Biochemist: The target is a GreA/GreB C-terminal domain-containing protein from Gammaproteobacteria, possibly just one domain of it. What is the site like?

Structural biologist: Mostly strands and adjoining loops, mixing charged and hydrophobic side chains. All structures and binding effects here are computed, not measured.

Biochemist: The target sequence is: MRHPFFFRGRPIDYACVISRVENLAAGCGLTRAAINCTIRYLDLSSGKRQVITLTQPTEANPSAGLVSILSPLGAALLSSAEQEVVGVRILGMERKLRVLDVHR

The starting nanobody, numbered sequentially, is: QVQLVESGGGLVQPGGSLRLSCAASGSVSKFNEMGWYRQAPGEQRESVASMSSKGYTYYADSVKGRFTISRDNAKNTVALQMNSLKPEDTAVYYCHAVRIFRGGALEYWGQGTQVTVSS

In the binder, Asn32 in CDR1 grazes target Asp101, and Phe101 in CDR3 grazes target Thr38 and His103. Should I prioritize N32S with F101G?

Structural biologist: No, predicted binding falls sharply. Ser32 hydrogen-bonds to target Asp101, while Gly101 only brushes target His103. Glycine may loosen the loop, but neither mutation is isolated.

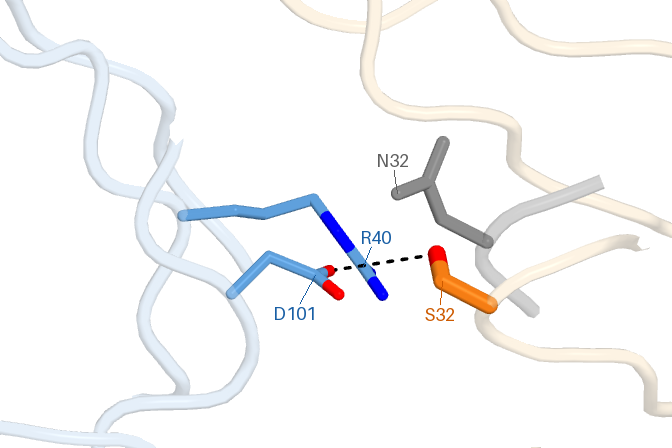
N32S near target Arg40 and Asp101, with the old side chain gray, the new orange and target residues blue. Dashes in these pictures mark polar contacts in a single prediction; only those that persist from model to model count as bonds in the text.

Biochemist: Binder Tyr56 in CDR2 rests against target Glu82 and Gln83, and Ile100 in CDR3 against target Thr38, Asp101 and His103. Is binding worse or better with Y56Q plus I100W?

Structural biologist: Predicted to be far worse, with no reliable pose. Tryptophan may be too bulky, though either mutation could be responsible.

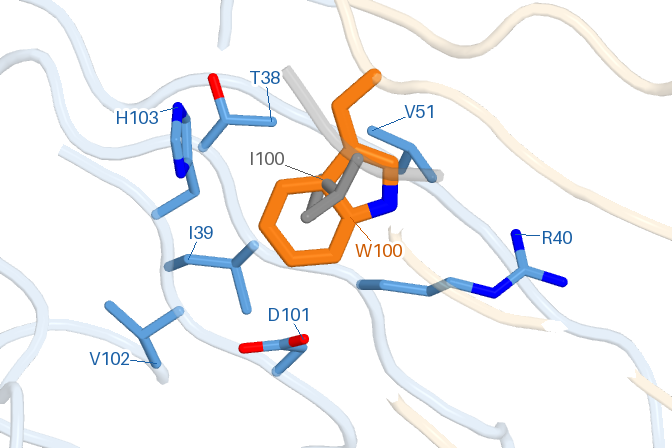
I100W near target Thr38, Arg40, Val51, Asp101 and His103.

Biochemist: Binder Gly103 in CDR3 hydrogen-bonds through its backbone to target Thr38. True or false: G103F strengthens binding.

Structural biologist: False, predicted binding weakens. Phenylalanine keeps that bond and adds packing against target Thr53 and Leu66, so contacts don't explain it. The loop may need glycine's flexibility.

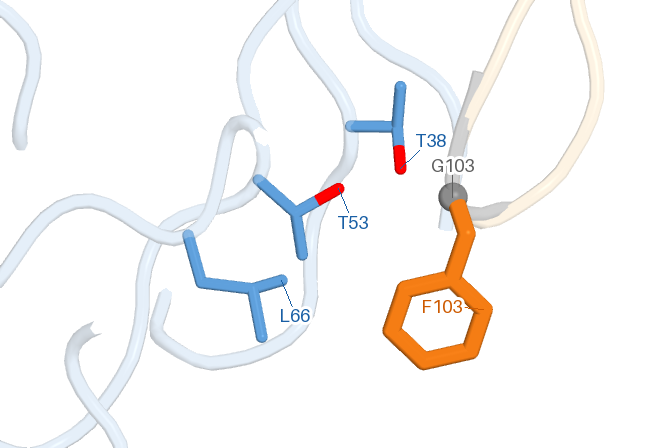
G103F near target Thr38, Thr53 and Leu66.

Biochemist: Take binder Tyr56, against target Glu82 and Gln83. Does Y56D make a better binder than the working design, still our starting sequence?

Structural biologist: No, a much poorer one in the prediction. Aspartate packs against and hydrogen-bonds to target Gln83, but neighboring Glu82 probably repels it.

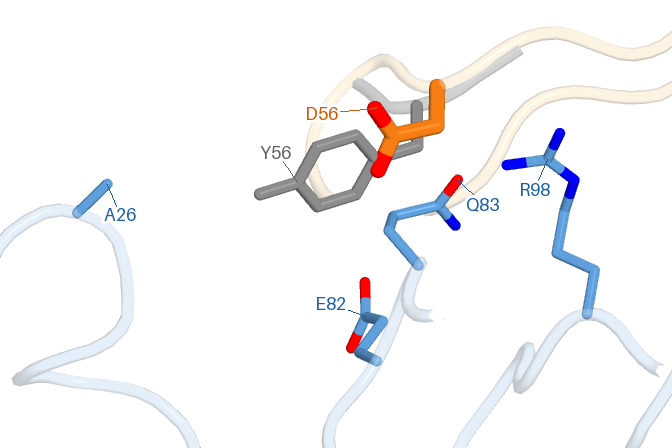
Y56D near target Glu82, Gln83 and Arg98.

Biochemist: Y56G removes that same ring, and Y58M replaces a CDR2 tyrosine lying against target Leu42. Together, stronger or weaker?

Structural biologist: Weaker, as modelled. Met58 reaches target Leu42, Arg98 and Leu100, but Gly56 hardly meets target Gln83. Target Glu82 gains a hydrogen bond from binder Ser52 and loses its salt bridge to binder Lys54, possibly a poor trade.

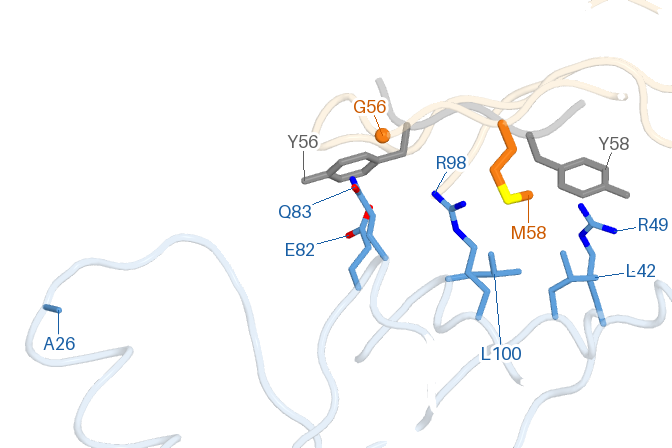
Y56G and Y58M near target Leu42, Glu82, Gln83, Arg98 and Leu100.

Biochemist: Binder Ile100 sits against target Thr38, Asp101 and His103. Should I prioritize I100L?

Structural biologist: No, expected binding falls. Leucine keeps those contacts and adds target Arg40 and Val51, so the loss has no evident explanation.

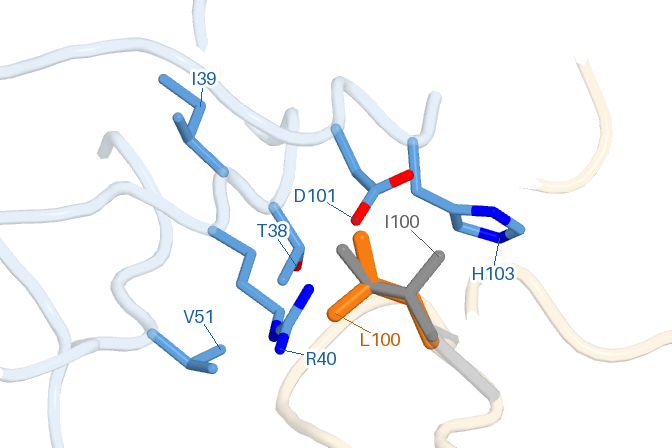
I100L near target Thr38, Arg40, Val51, Asp101 and His103.

Biochemist: Binder Ser50 in CDR2 just grazes target Arg49. Is binding worse or better with S50D and I100L together?

Structural biologist: Better, by prediction, and this becomes the working design. Asp50 forms a salt bridge with target Arg49, and Leu100 makes the same contacts as in the previous variant. The pose shifts: binder Asn32 hydrogen-bonds to target His103, binder Glu33 meets the like-charged target Asp101, and binder Gly103 loses its bond to target Thr38. Since I100L alone hurts, the new charge pair probably drives the gain.

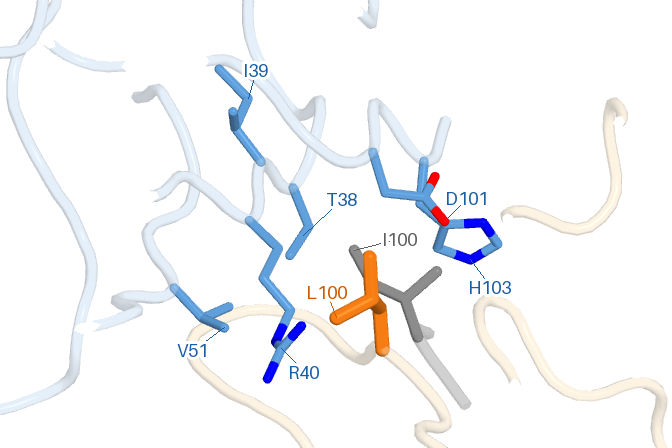
I100L in the S50D variant, near target Thr38, Arg40, Val51, Asp101 and His103.

Biochemist: Binder Glu33 in CDR1 forms a salt bridge with target Arg40, beside Asp101. Binder Gly104 in CDR3 skims target Thr38 and Val51. True or false: E33Y with G104V strengthens binding.

Structural biologist: False, predicted binding is far weaker, and no dependable pose emerges. Removing the acid or stiffening the loop could each be the cause.

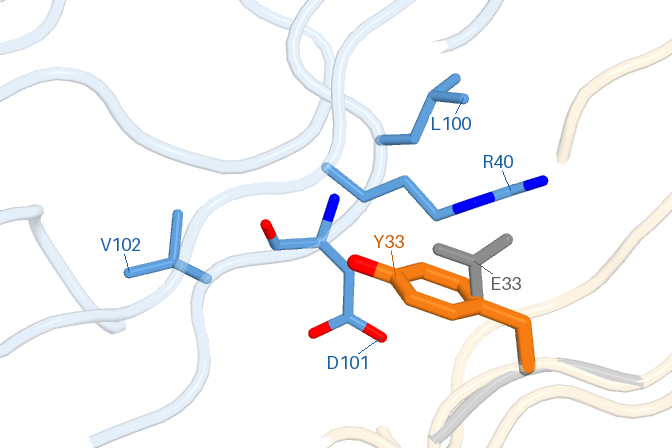
E33Y overlaid on the preceding pose, near target Arg40 and Asp101.

Biochemist: Binder Tyr56 now lies against target Leu30, Glu82 and Gln83. Does Y56S give a better binder than the working design?

Structural biologist: Yes, it is predicted to be better, and we carry it forward. Serine still nestles against target Glu82 and Gln83 and hydrogen-bonds to Glu82, where binder Lys54 also gains packing. Binder Thr57 loses a backbone bond to target Gln83. A small, neutral hydrogen-bond donor seems to suit this acidic spot.

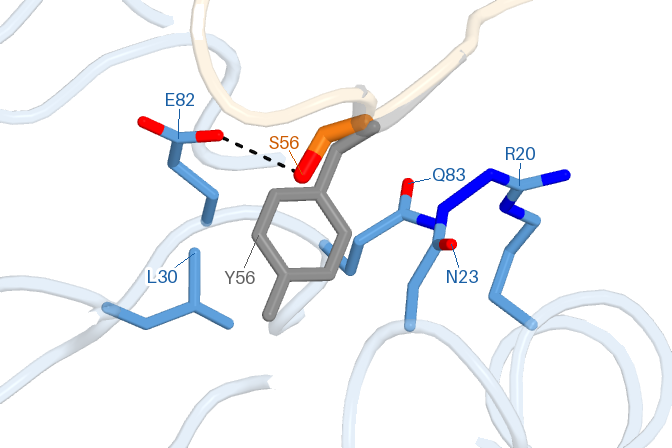
Y56S in superimposed designs, near target Leu30, Glu82 and Gln83.

Biochemist: With binder Ser56 bonded to target Glu82, and binder Phe101 brushing target Thr38 and Thr53, is S56Q plus F101G stronger or weaker?

Structural biologist: Much weaker in the prediction, without a trustworthy pose. Both mutations appear in earlier poor variants, but never alone, so the blame stays unassigned.

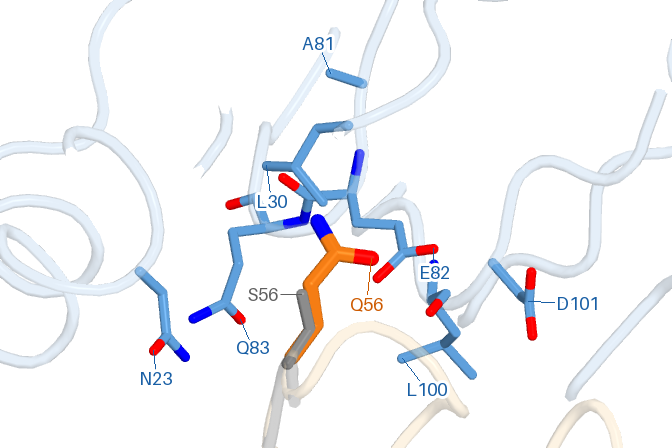
S56Q overlaid on the preceding pose, near target Leu30, Glu82 and Gln83.

Biochemist: S56Y replaces that same bonded serine, and R99L changes a CDR3 arginine with no steady target contact. Should I prioritize the pair?

Structural biologist: No, computed binding drops. Tyr56 packs against target Glu82 and Gln83 without the hydrogen bond, and Leu99 finds no lasting partner. Target Thr38 loses packing from binder Leu100 but gains a backbone bond from binder Phe101. The result fits a preference for serine, though R99L may contribute.

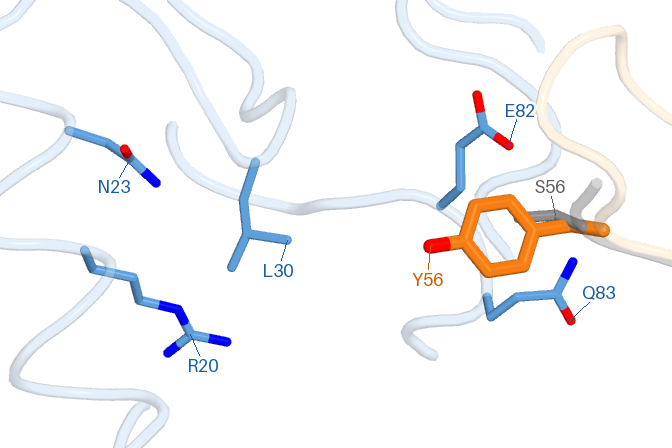
S56Y near target Leu30, Glu82 and Gln83.

Biochemist: In CDR2, Gly55 has no lasting target contact, and Thr57 grazes target Gln83 and Arg98. Worse or better with G55H and T57Q?

Structural biologist: Neither, predicted binding is about unchanged, and the working design stays. His55 makes no steady contact and Gln57 only brushes target Gln83, so both side chains seem peripheral.

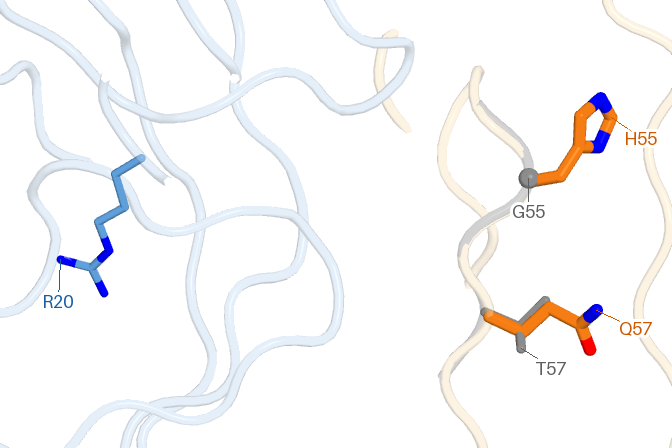
G55H and T57Q with target Arg20.

Biochemist: Binder Arg102 in CDR3 forms a salt bridge with target Glu59, hydrogen-bonds to target Asn36 and lies across target Thr53 and Leu66. True or false: R102I strengthens binding.

Structural biologist: False, modelled binding weakens greatly. Isoleucine only skims the surface, probably lacking both the reach and the charge. New contacts from binder Phe101 to target Thr38 and binder Ala105 to target Val51 don't compensate.

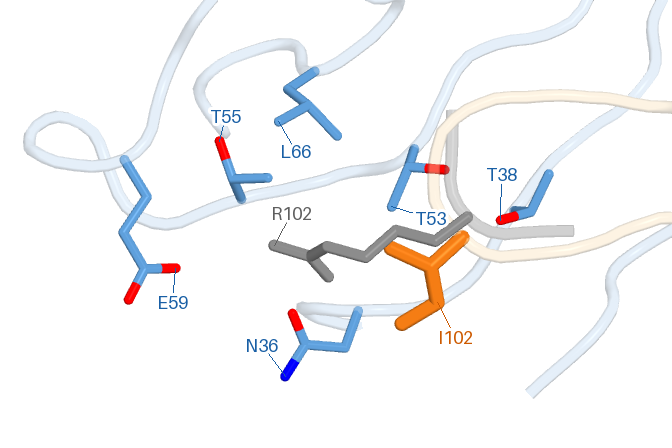
R102I near target Asn36, Thr53, Glu59 and Leu66.

Biochemist: Binder Tyr58 leans on target Leu42, and binder Gly103 now has a backbone bond to target Thr53. Does Y58E with G103S beat the working design?

Structural biologist: No, it is predicted to be far poorer. Glu58 gains a salt bridge with target Arg98 but leaves Leu42, Ser103 loses the backbone bond, and contacts rearrange elsewhere. Either loss might outweigh the new charge pair.

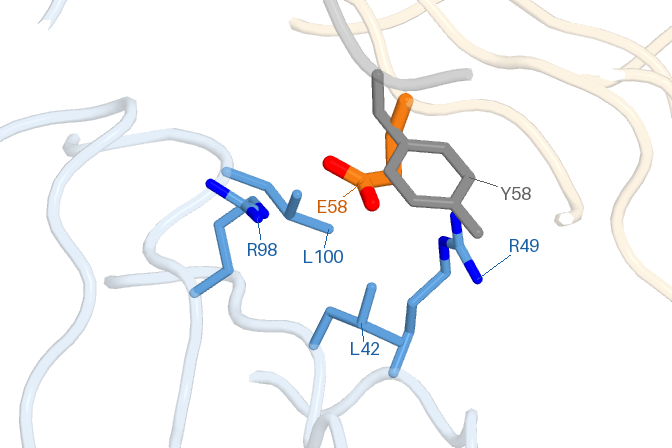
Y58E near target Leu42, Arg49, Arg98 and Leu100.

Biochemist: Binder Leu100 sits among target Thr38, Arg40, Val51, Asp101 and His103. Is L100F stronger or weaker?

Structural biologist: Weaker, computationally. Phenylalanine touches the same residues, and binder Ala105 gains packing against target Val51. The contacts offer no explanation, though a rigid ring may fit less comfortably.

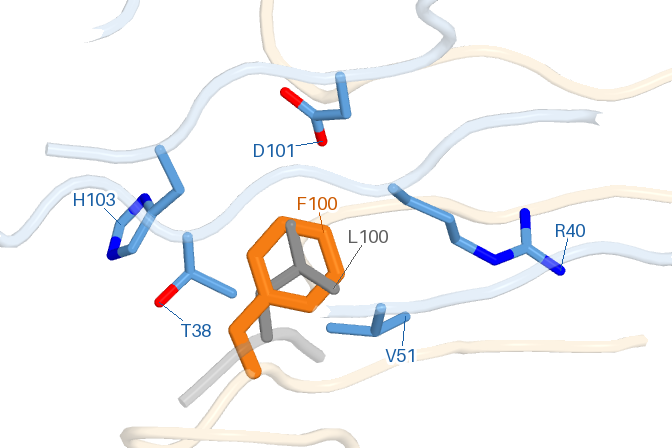
L100F near target Thr38, Arg40, Val51, Asp101 and His103.

Biochemist: Binder Glu33 pairs with target Arg40 but sits close to the acidic target Asp101. Should I prioritize E33R?

Structural biologist: No, predicted binding falls steeply. Arginine forms salt bridges with target Glu82 and Asp101, but faces Arg40's positive charge. Binder Asp50 loses its bridge to target Arg49, and binder Tyr58 leaves target Leu42. Pairing with Arg40 apparently matters more than avoiding Asp101.

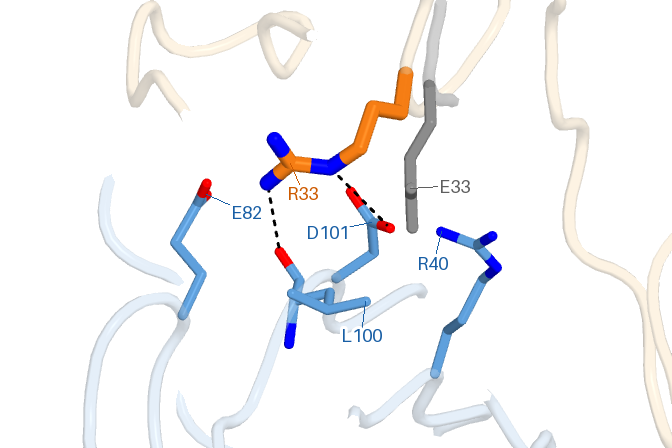
E33R near target Arg40, Glu82 and Asp101.

Biochemist: Which design is best overall?

Structural biologist: The one carrying S50D, Y56S and I100L, predicted to bind far better than the start, with a confidently modelled interface.

Its sequence is: QVQLVESGGGLVQPGGSLRLSCAASGSVSKFNEMGWYRQAPGEQRESVADMSSKGSTYYADSVKGRFTISRDNAKNTVALQMNSLKPEDTAVYYCHAVRLFRGGALEYWGQGTQVTVSS

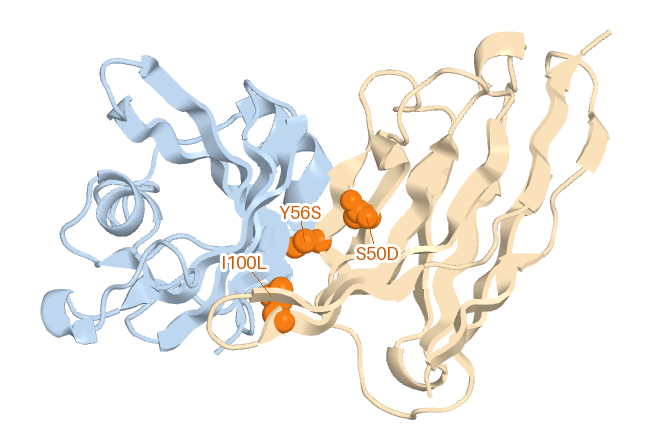
The final complex, target pale blue and binder pale orange, with side chains that differ from the start as orange spheres.

Biochemist: So what does this target want from a binder?

Structural biologist: The predictions favor matched charges: binder Glu33 and Asp50 facing target Arg40 and Arg49, and binder Arg102 and Lys54 facing target Glu59 and Glu82. Beside Glu82, they favor a small, neutral donor such as serine at binder position 56.

Binder position 100 seems to want an aliphatic side chain, although leucine has no demonstrated advantage over isoleucine. Glycine looks best at binder position 103 and, more tentatively, tyrosine at 58 against target Leu42.

They argue against an acid at binder position 56, a positive charge at 33, a short hydrophobic residue at 102, and aromatic bulk at 100 or 103. Extra contacts alone often bring no predicted gain.